The target is a putative pre-16S rRNA nuclease from Actinomycetota. Its binding site is largely helical, with a short stretch of strand and some loops alongside, and mixes hydrophobic side chains with charged ones.

Target sequence: MRSVRVLALDLGAKRIGVAVSDSDGRVATPVTVVQRHGDKQRLHRELADLVTEWEAELVVVGLPIDLRGEVGPAAAGVLAERADLEKVLPVPVEVHDERMTTRIAERALQERGDMDGRDRRKVIDMVAASVILQDWLDARRSAEPGDRDHDE

The starting design is a 93-residue minibinder: QRHRIVVIMVTIRREDADRIEAAARRGDAREAIRIAIEILAASDDPDNDEPLRRLRRVRRLSGRYRVPAYVAVAASRGDRVRVIIILILRPRR

The predicted pose of the binder on its target:
């Protein structure tokens, strides 16, 4: 049975981390990091090209809600950009409430301090996108009826 | 080069997570991976089958790659915590 390919975005202020699901829909794999430039339309076309290149049928964007479940400035910015992306991307765009899971992973990488700075920034961005997507995949699997009962 | 980072997310007992995290924090990635495999292999939870398979694959590659391990412990439910294991495969040369 073929799984839907999903592309996840970590919409950072300077860079966008990108990850995709594997063919079985079980594993998130980091793909690349896209640098933000001043031209938002060009940036969004670049993201649309990645969606097409990877044959994604869905885009998932991490939503950085705070621990109280409130939408702060970062989450509000993500919601606004998601609305713009829906106008450009050829597939649906969902948000995923990650509640700081990405920040915790980033902190673990930073606390060790055993990478040079440019390598660390690239790794952090790619890990963040992978964490968003893996969390989404895990949540979807848990919510699907009969996933472990073989009613296919 | 697109597959140099492996991210494994599991939910395990806090005590087990502490063992993995302690090994990773002291830079002993081989031990962190060994402990993680031991914990998941003893589990009856089918959600751990794929993470276990991926950890074993990384262990098999450790002869050819340096594999630093980074461990983050996240939100818990009861006495269990979600653990994020980040493995970076770097060719030995």
């Amino acid at each position: 049975m073929r799984s839907v390919r999903v592309l996840a975005l970590d919409l950072g202020a300077k860079r966008i981390g990108v990850a995709v699901s594997d063919s079985d829909g079980r594993v998130a794999t980091p793909v690349t990091v896209v640098q933000r430039h001043g031209d938002k339309q060009r940036l969004h076309r670049e993201l649309a090209d990645l969606v097409t290149e990877w044959e994604a049928e869905l885009v998932v964007v991490g939503l950085p809600i705070d621990l109280r479940g409130e939408v702060g400035p970062a989450a509000a910015g993500v919601l606004a950009e998601r609305a713009d992306l829906e106008k450009v991307l050829p597939v649906p765009v969902e948000v995923h409430d990650e509640r700081m899971t990405t920040r915790i992973a980033e902190r673990a990488l930073q606390e060790r301090g055993d990478m040079d700075g440019r390598d660390r920034r690239k790794v952090i961005d790619m890990v963040a996108a992978s964490v968003i997507l893996q969390d989404w995949l895990d949540a979807r699997r848990s919510a699907e009826p009969g996933d472990r009962d073989h009613d296919e | 080069q697109r597959h140099r980072i492996v991210v494994i997310m599991v939910t395990i007992r806090r005590e087990d997570a502490d063992r993995i995290e302690a090994a990773a924090r002291r830079g002993d990635a081989r031990e962190a991976i060994r402990i993680a495999i031991e914990i998941l292999a003893a589990s009856d939870d089918p959600d751990n089958d794929e993470p276990l398979r991926r950890l074993r694959r990384v262990r098999r590659l450790s002869g050819r790659y340096r594999v630093p391990a980074y461990v983050a412990v996240a939100a818990s439910r009861g006495d269990r915590v979600r653990v994020i294991i980040i493995l970076i495969l770097r060719p030995r040369r």

All structures here are computed, and every verdict on binding is a prediction drawn from a modeled interface, not a measurement.

At the start, the binder's strands lay Ile5, Met9, Tyr70, Ala72, Ile86 and Ile88 against the target, while its Asp47 and Arg82 form salt bridges. Each step applies substitutions chosen by a script to the current lead, the best design so far.

## Step 1: R54K and V73N

The R54K, V73N variant is predicted to bind the target less well than the starting design, which stays the lead. In the binder's third helix, Lys54 trades arginine's contact with target Val27 for hydrogen bonds to Thr29 and the Ala28 backbone. On the second strand, Asn73 loses valine's faint contact with target Ile104. Lost packing or asparagine's poor fit in strands could be responsible.

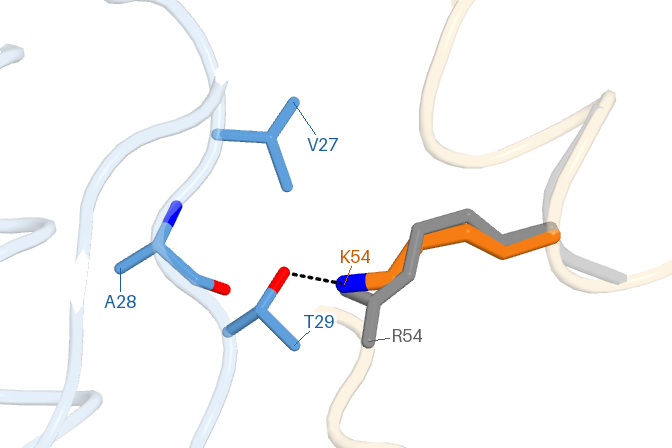
R54K beside target Val27, Ala28 and Thr29, with the old binder laid onto the new pose; old side chains are gray, new ones orange and target residues blue. Each close-up shows one of several predicted models, with close polar atoms joined by dashes; only those that persist from model to model count as bonds in the text.

## Step 2: I5V and D47E

Predicted binding improves with I5V and D47E, and both carry forward. On the first strand, Val5 keeps isoleucine's contacts with target Val123 and Met126 and adds Pro30. In the third helix, Glu47 preserves the salt bridge to target Arg141. Either conservative change could supply the gain.

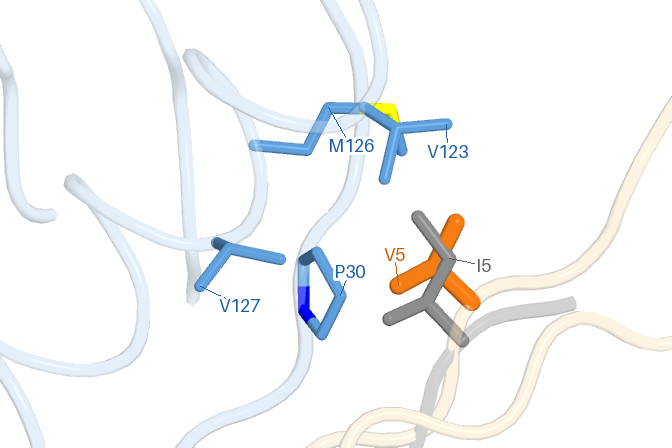
I5V among target Pro30, Val123, Met126 and Val127.

## Step 3: A69G

By the model's reckoning, A69G makes a weaker binder than the current lead. This second-strand position loses its backbone hydrogen bond to target Arg112, and neighboring Tyr70 stops resting against target Asp114. Glycine's flexibility may loosen the strand.

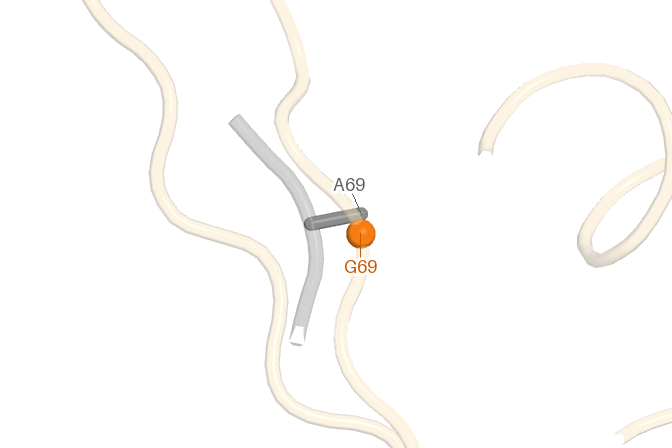
A69G, with no target residue near enough to draw.

## Step 4: M9V

The computed outcome of M9V is essentially no change, so the lead stands. On the first strand, the shorter valine still meets target Gln134 but no longer reaches Val131, and binder Val5 loses target Val123. These losses apparently cost little.

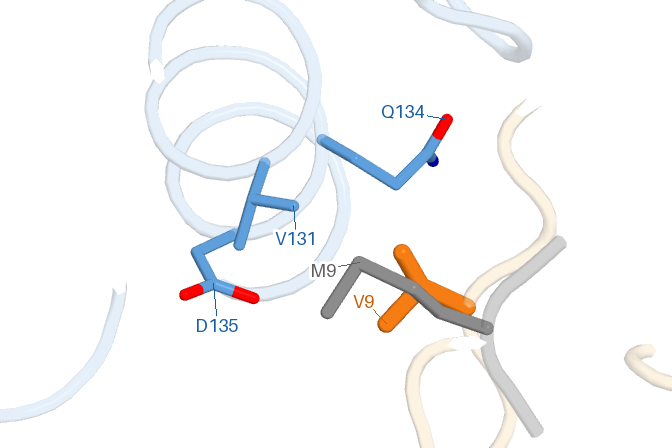
M9V near target Val131, Gln134 and Asp135.

## Step 5: A29S

A29S improves predicted affinity and joins the lead. Alanine at this second-helix position has no lasting contact with the target, and serine only grazes target Arg112. So faint a contact does not explain the gain.

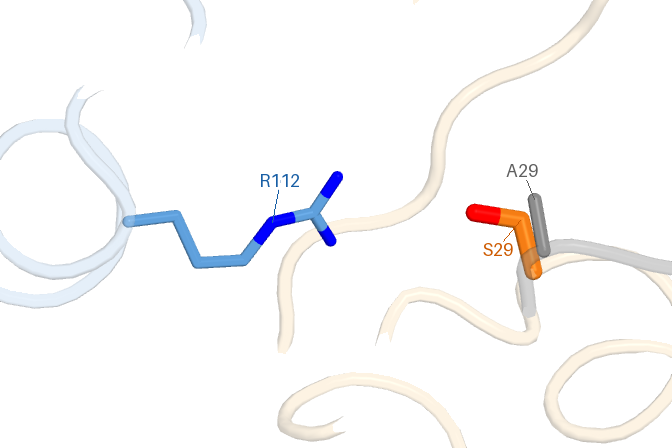
A29S beside target Arg112.

## Step 6: H3K

For H3K, the modeled effect on binding is unfavorable. The binder's loop histidine only brushes target Asp119, whereas lysine forms a salt bridge with it. Elsewhere, binder Met9 gains target Asp135 and binder Val5 loses target Val123. The new charge pair may not repay the cost of shedding water.

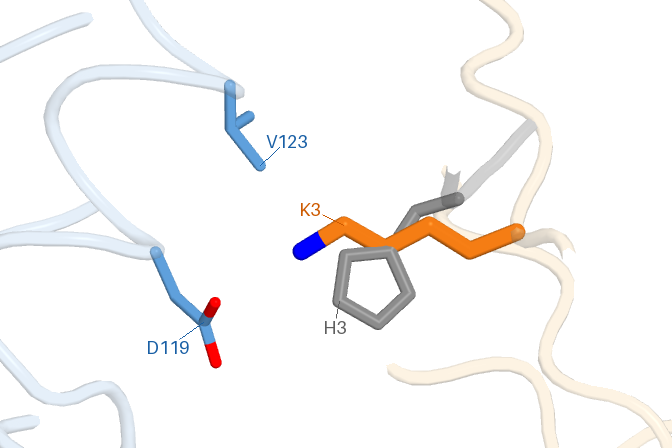
H3K near target Asp119 and Val123.

## Step 7: V5I and R25E

The V5I, R25E variant is predicted to bind about as well as the current lead and is not adopted. Where the lead's Val5 now touches just target Val123, isoleucine also reaches Pro30 and Met126. Position 25, in the first helix, skims target Arg112 with either charge. Both changes may be neutral, or they may cancel.

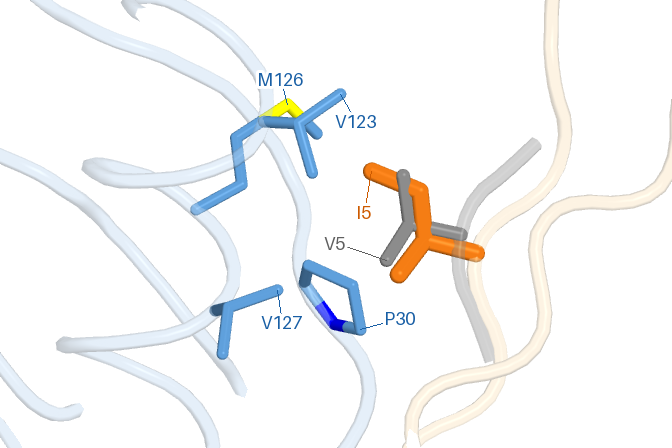
V5I among target Pro30, Val123, Met126 and Val127.

## Step 8: V5H and R82N

Predicted binding worsens sharply with V5H and R82N. The variant cannot be placed reliably on the target, so only the old contacts offer clues. Polar histidine replaces a valine lying against target Val123, and neutral asparagine cannot make the third strand's salt bridges to target Asp135 and Asp138. Either could be costly.

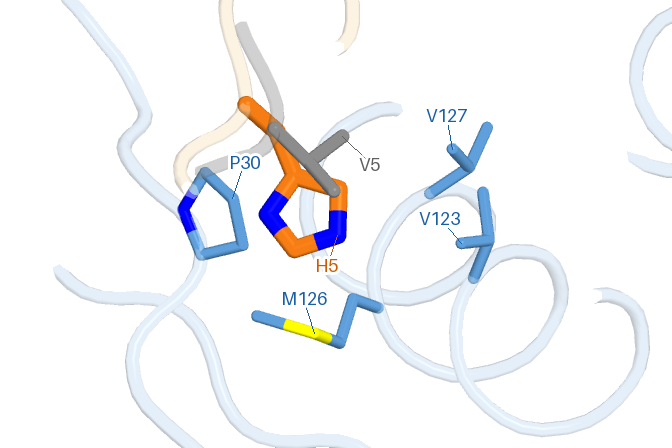
V5H laid onto the earlier design's pose, near target Pro30, Val123, Met126 and Val127.

## Step 9: V5P and A69F

As the model sees it, V5P with A69F gives a weaker binder than the current lead. Pro5 extends valine's contact with target Val123 to Pro30, Met126 and Val127, and Phe69 retains the backbone hydrogen bond to target Arg112. The contacts do not explain the loss, though proline lacks a backbone NH and often disturbs strands.

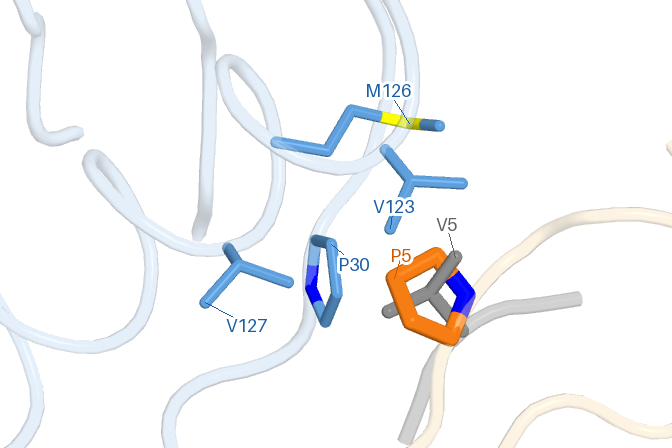
V5P among target Pro30, Val123, Met126 and Val127.

## Step 10: A72L

The expected outcome of A72L is a large loss of binding. Ala72, on the binder's second strand, sits against target Ile104, and with leucine there, no trustworthy bound arrangement emerges. The likely reason is too little room for a larger side chain.

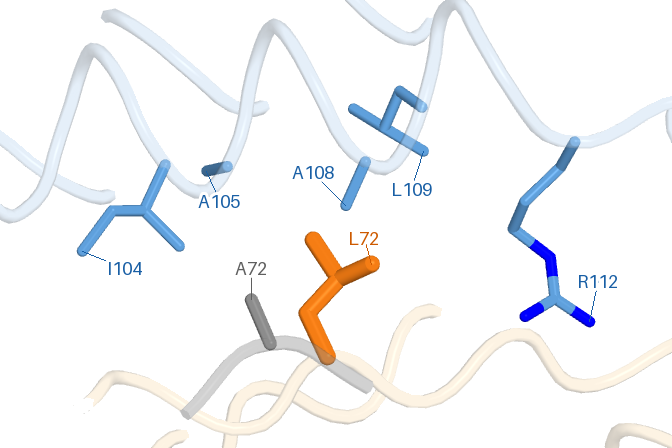
A72L beside target Ile104, Ala105, Ala108, Leu109 and Arg112.

## Step 11: H3F and P68Q

Together, H3F and P68Q raise predicted affinity, and both are kept. Where histidine hardly reached target Asp119, Phe3 lies against Asp119, Lys122 and Val123. On the second strand, Gln68 grazes target Arg112, as proline did, and also Asp114. Binder Arg90 gains a salt bridge to target Asp119, while binder Ile88 loses target Met115. The ring's broader packing is a plausible cause, but removing a strand proline could also help.

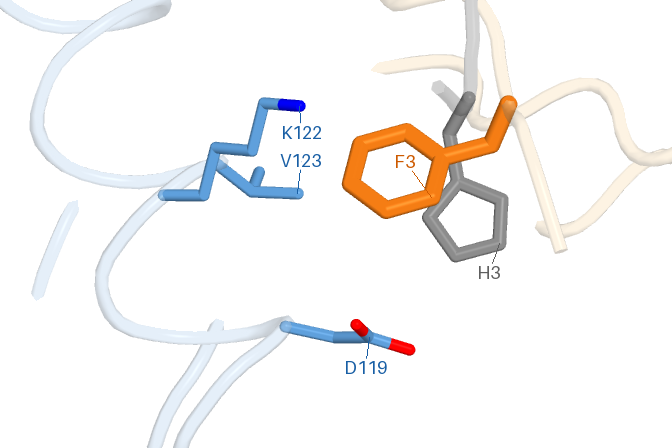
H3F beside target Asp119, Lys122 and Val123.

## Step 12: M9W and E50L

The computed effect of M9W and E50L on binding is favorable, making this the current lead. Trp9 keeps methionine's contacts with target Val131 and Gln134 and also spans to Ile104. In the third helix, position 50 shifts from target Val27 to Arg26.

Elsewhere, binder Val7 swaps target Ser130 for Pro30, and binder Ala72 gains target Arg107 and Ala108. The binder's Phe3 loses target Lys122, and its Arg25 loses a salt bridge to target Glu111. Tryptophan's broad ring may suit this hydrophobic patch, though Leu50 could share the credit.

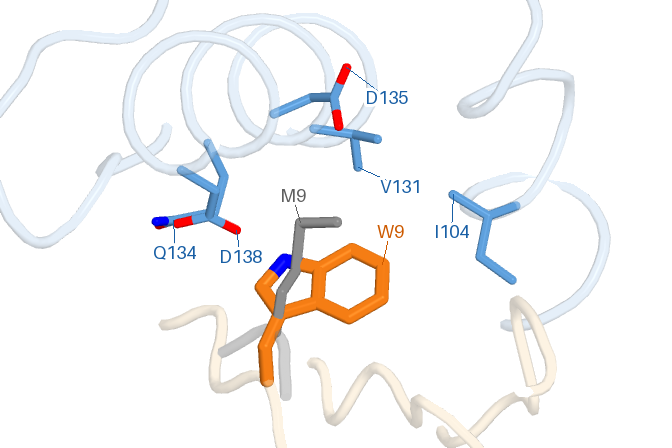
M9W near target Ile104, Val131 and Gln134.

## Step 13: Y70F and V71I

The Y70F, V71I variant is predicted to be about as good a binder as the current lead, which stays. On the second strand, Phe70 keeps target Leu109, Arg112 and Met115 but loses Asp114, hydrogen bond included. Position 71 skims target Ala108 either way, and binder Ala72 loses target Arg107. The tyrosine hydroxyl appears dispensable.

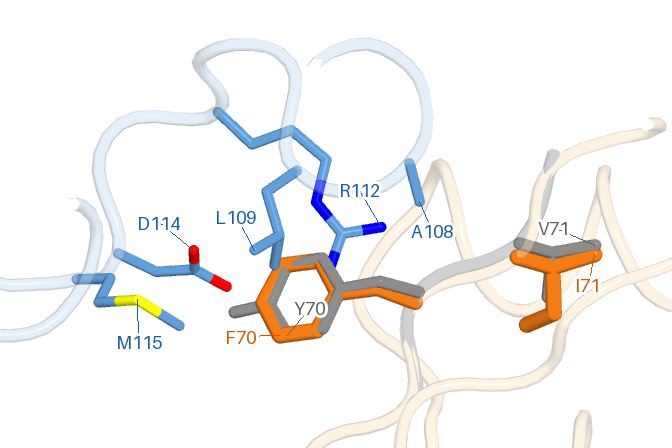
Y70F and V71I near target Ala108, Leu109, Arg112, Asp114 and Met115.

## Step 14: F3L and R90F

Modeled binding holds with F3L and R90F, and the lead is unchanged. Leu3 keeps target Asp119 but not Val123, and binder Ala72 again loses target Arg107. On the third strand, Phe90 gives up the salt bridge to target Asp119 and finds no stable partner, suggesting that this bridge contributes little.

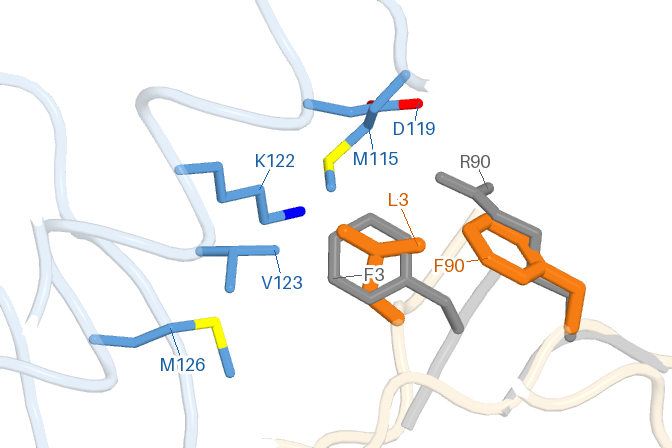
F3L and R90F near target Met115, Asp119, Lys122, Val123 and Met126.

## Step 15: W9M and I33L

By the model's estimate, W9M with I33L binds more weakly than the current lead. Met9 keeps target Val131 and Gln134 but loses Ile104, while second-helix position 33 stays out of contact. Several shifts from step 12 reverse, including binder Ala72's contacts with target Arg107 and Ala108, and binder Tyr70 gains a hydrogen bond to target Arg112. This supports a role for tryptophan, although Leu33 might affect the fold.

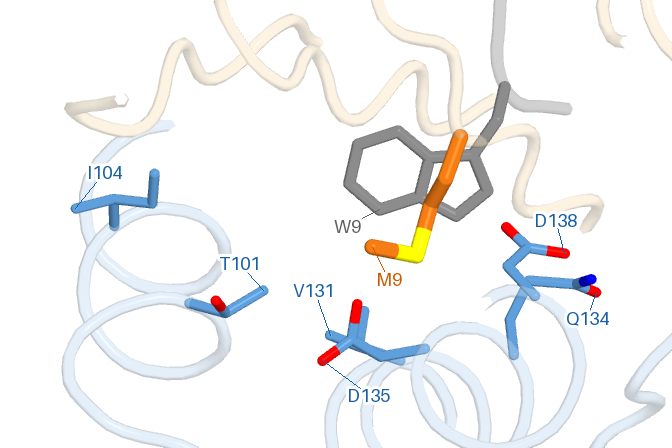
W9M near target Ile104, Val131 and Gln134.

## Step 16: F3H and I86L

The predicted result of F3H and I86L is a steep loss of binding, with no dependable model of the complex. In the lead, Phe3 meets target Asp119 and Val123, and third-strand Ile86 rests on target Val127. Earlier leads tolerate His3, so suspicion falls more on Leu86, whose different branching may fit poorly, but it is not tested alone.

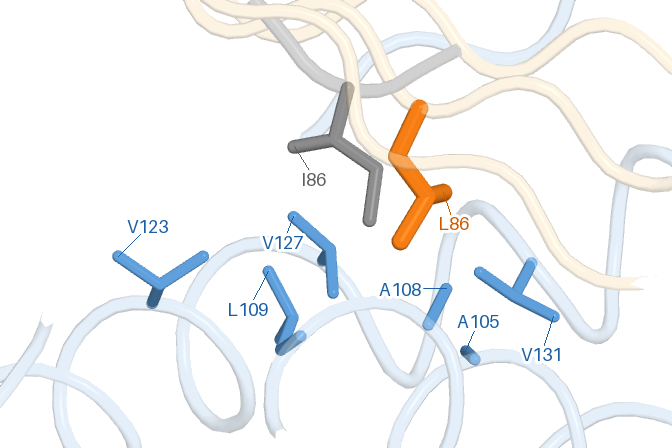
I86L among target Leu109, Val123, Val127 and Val131.

## Step 17: S62T and Y70V

S62T with Y70V greatly weakens predicted affinity. Position 62, in the third helix, has no regular target partner before or after. Val70 keeps target Leu109 and Arg112 and adds Ala108, but loses Asp114 and Met115. Binder Val7 and Ala72 also lose packing. Since phenylalanine is tolerated at position 70, the missing aromatic ring is the likeliest cause.

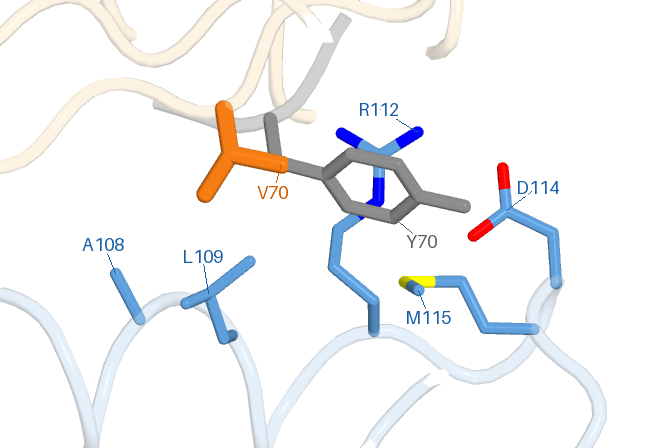
Y70V near target Ala108, Leu109, Arg112, Asp114 and Met115.

## Step 18: Q1G and A72V

For Q1G and A72V, the modeled effect on binding is strongly unfavorable. At the binder's N-terminus, Gly1 loses glutamine's hydrogen bond to the backbone of target Val31. Val72 keeps target Ala108 and trades Arg107 for Ile104. Binder Val73 loses its backbone hydrogen bond to target Arg107, and binder Ile84 loses target Ile104. Salt bridges gained with target Glu111 and Asp135 do not compensate. Crowding at position 72 would echo A72L, though Gly1 may contribute.

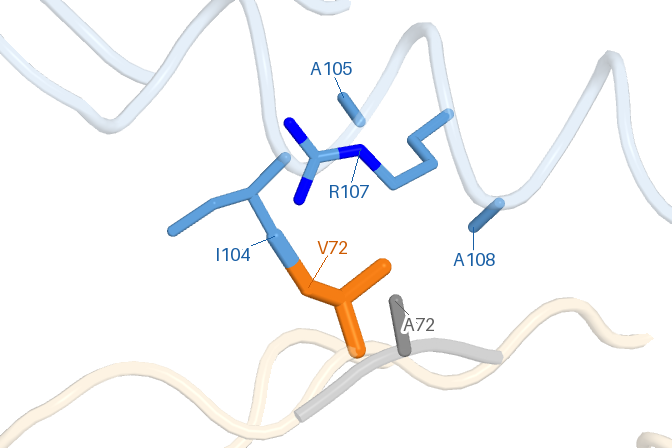
A72V beside target Ile104, Ala105, Arg107 and Ala108.

## What this target wants

The best design is the lead from step 12, predicted to bind far better than the start. It carries H3F, I5V, M9W, A29S, D47E, E50L and P68Q.

Final sequence: QRFRVVVIWVTIRREDADRIEAAARRGDSREAIRIAIEILAASDDPENDLPLRRLRRVRRLSGRYRVQAYVAVAASRGDRVRVIIILILRPRR

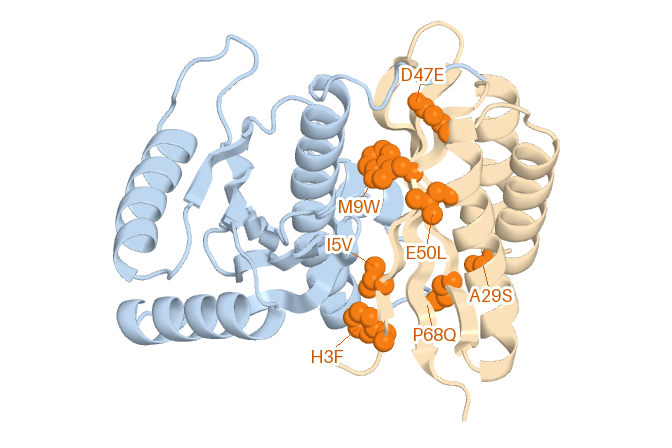
The final complex, with the target pale blue, the binder pale orange and side chains that differ from the start as orange spheres.

The predictions favor a hydrophobic face of binder strands, with side chains sized to fit the target's helices. Large rings suit binder position 9, where tryptophan spans target Ile104, Val131 and Gln134, and position 70, where tyrosine or phenylalanine covers target Leu109, Arg112 and Met115. Binder position 72 does best as a small alanine. Valine or isoleucine at 5, along with Val7, Ile86 and Ile88, covers the patch around target Pro30, Val123 and Val127, with phenylalanine or leucine at 3 beside target Asp119.

Around that face, the favored design keeps Ser29, Ala69 with its backbone hydrogen bond to target Arg112, and Arg82 paired with target Asp138. Extra salt bridges are no guarantee of better predicted binding. The clearest things to avoid in the binder are bulk at 72, glycine at 69 and lysine at 3. Paired substitutions also argue, less directly, against histidine or proline at 5, valine at 70, asparagine at 82 and leucine at 86.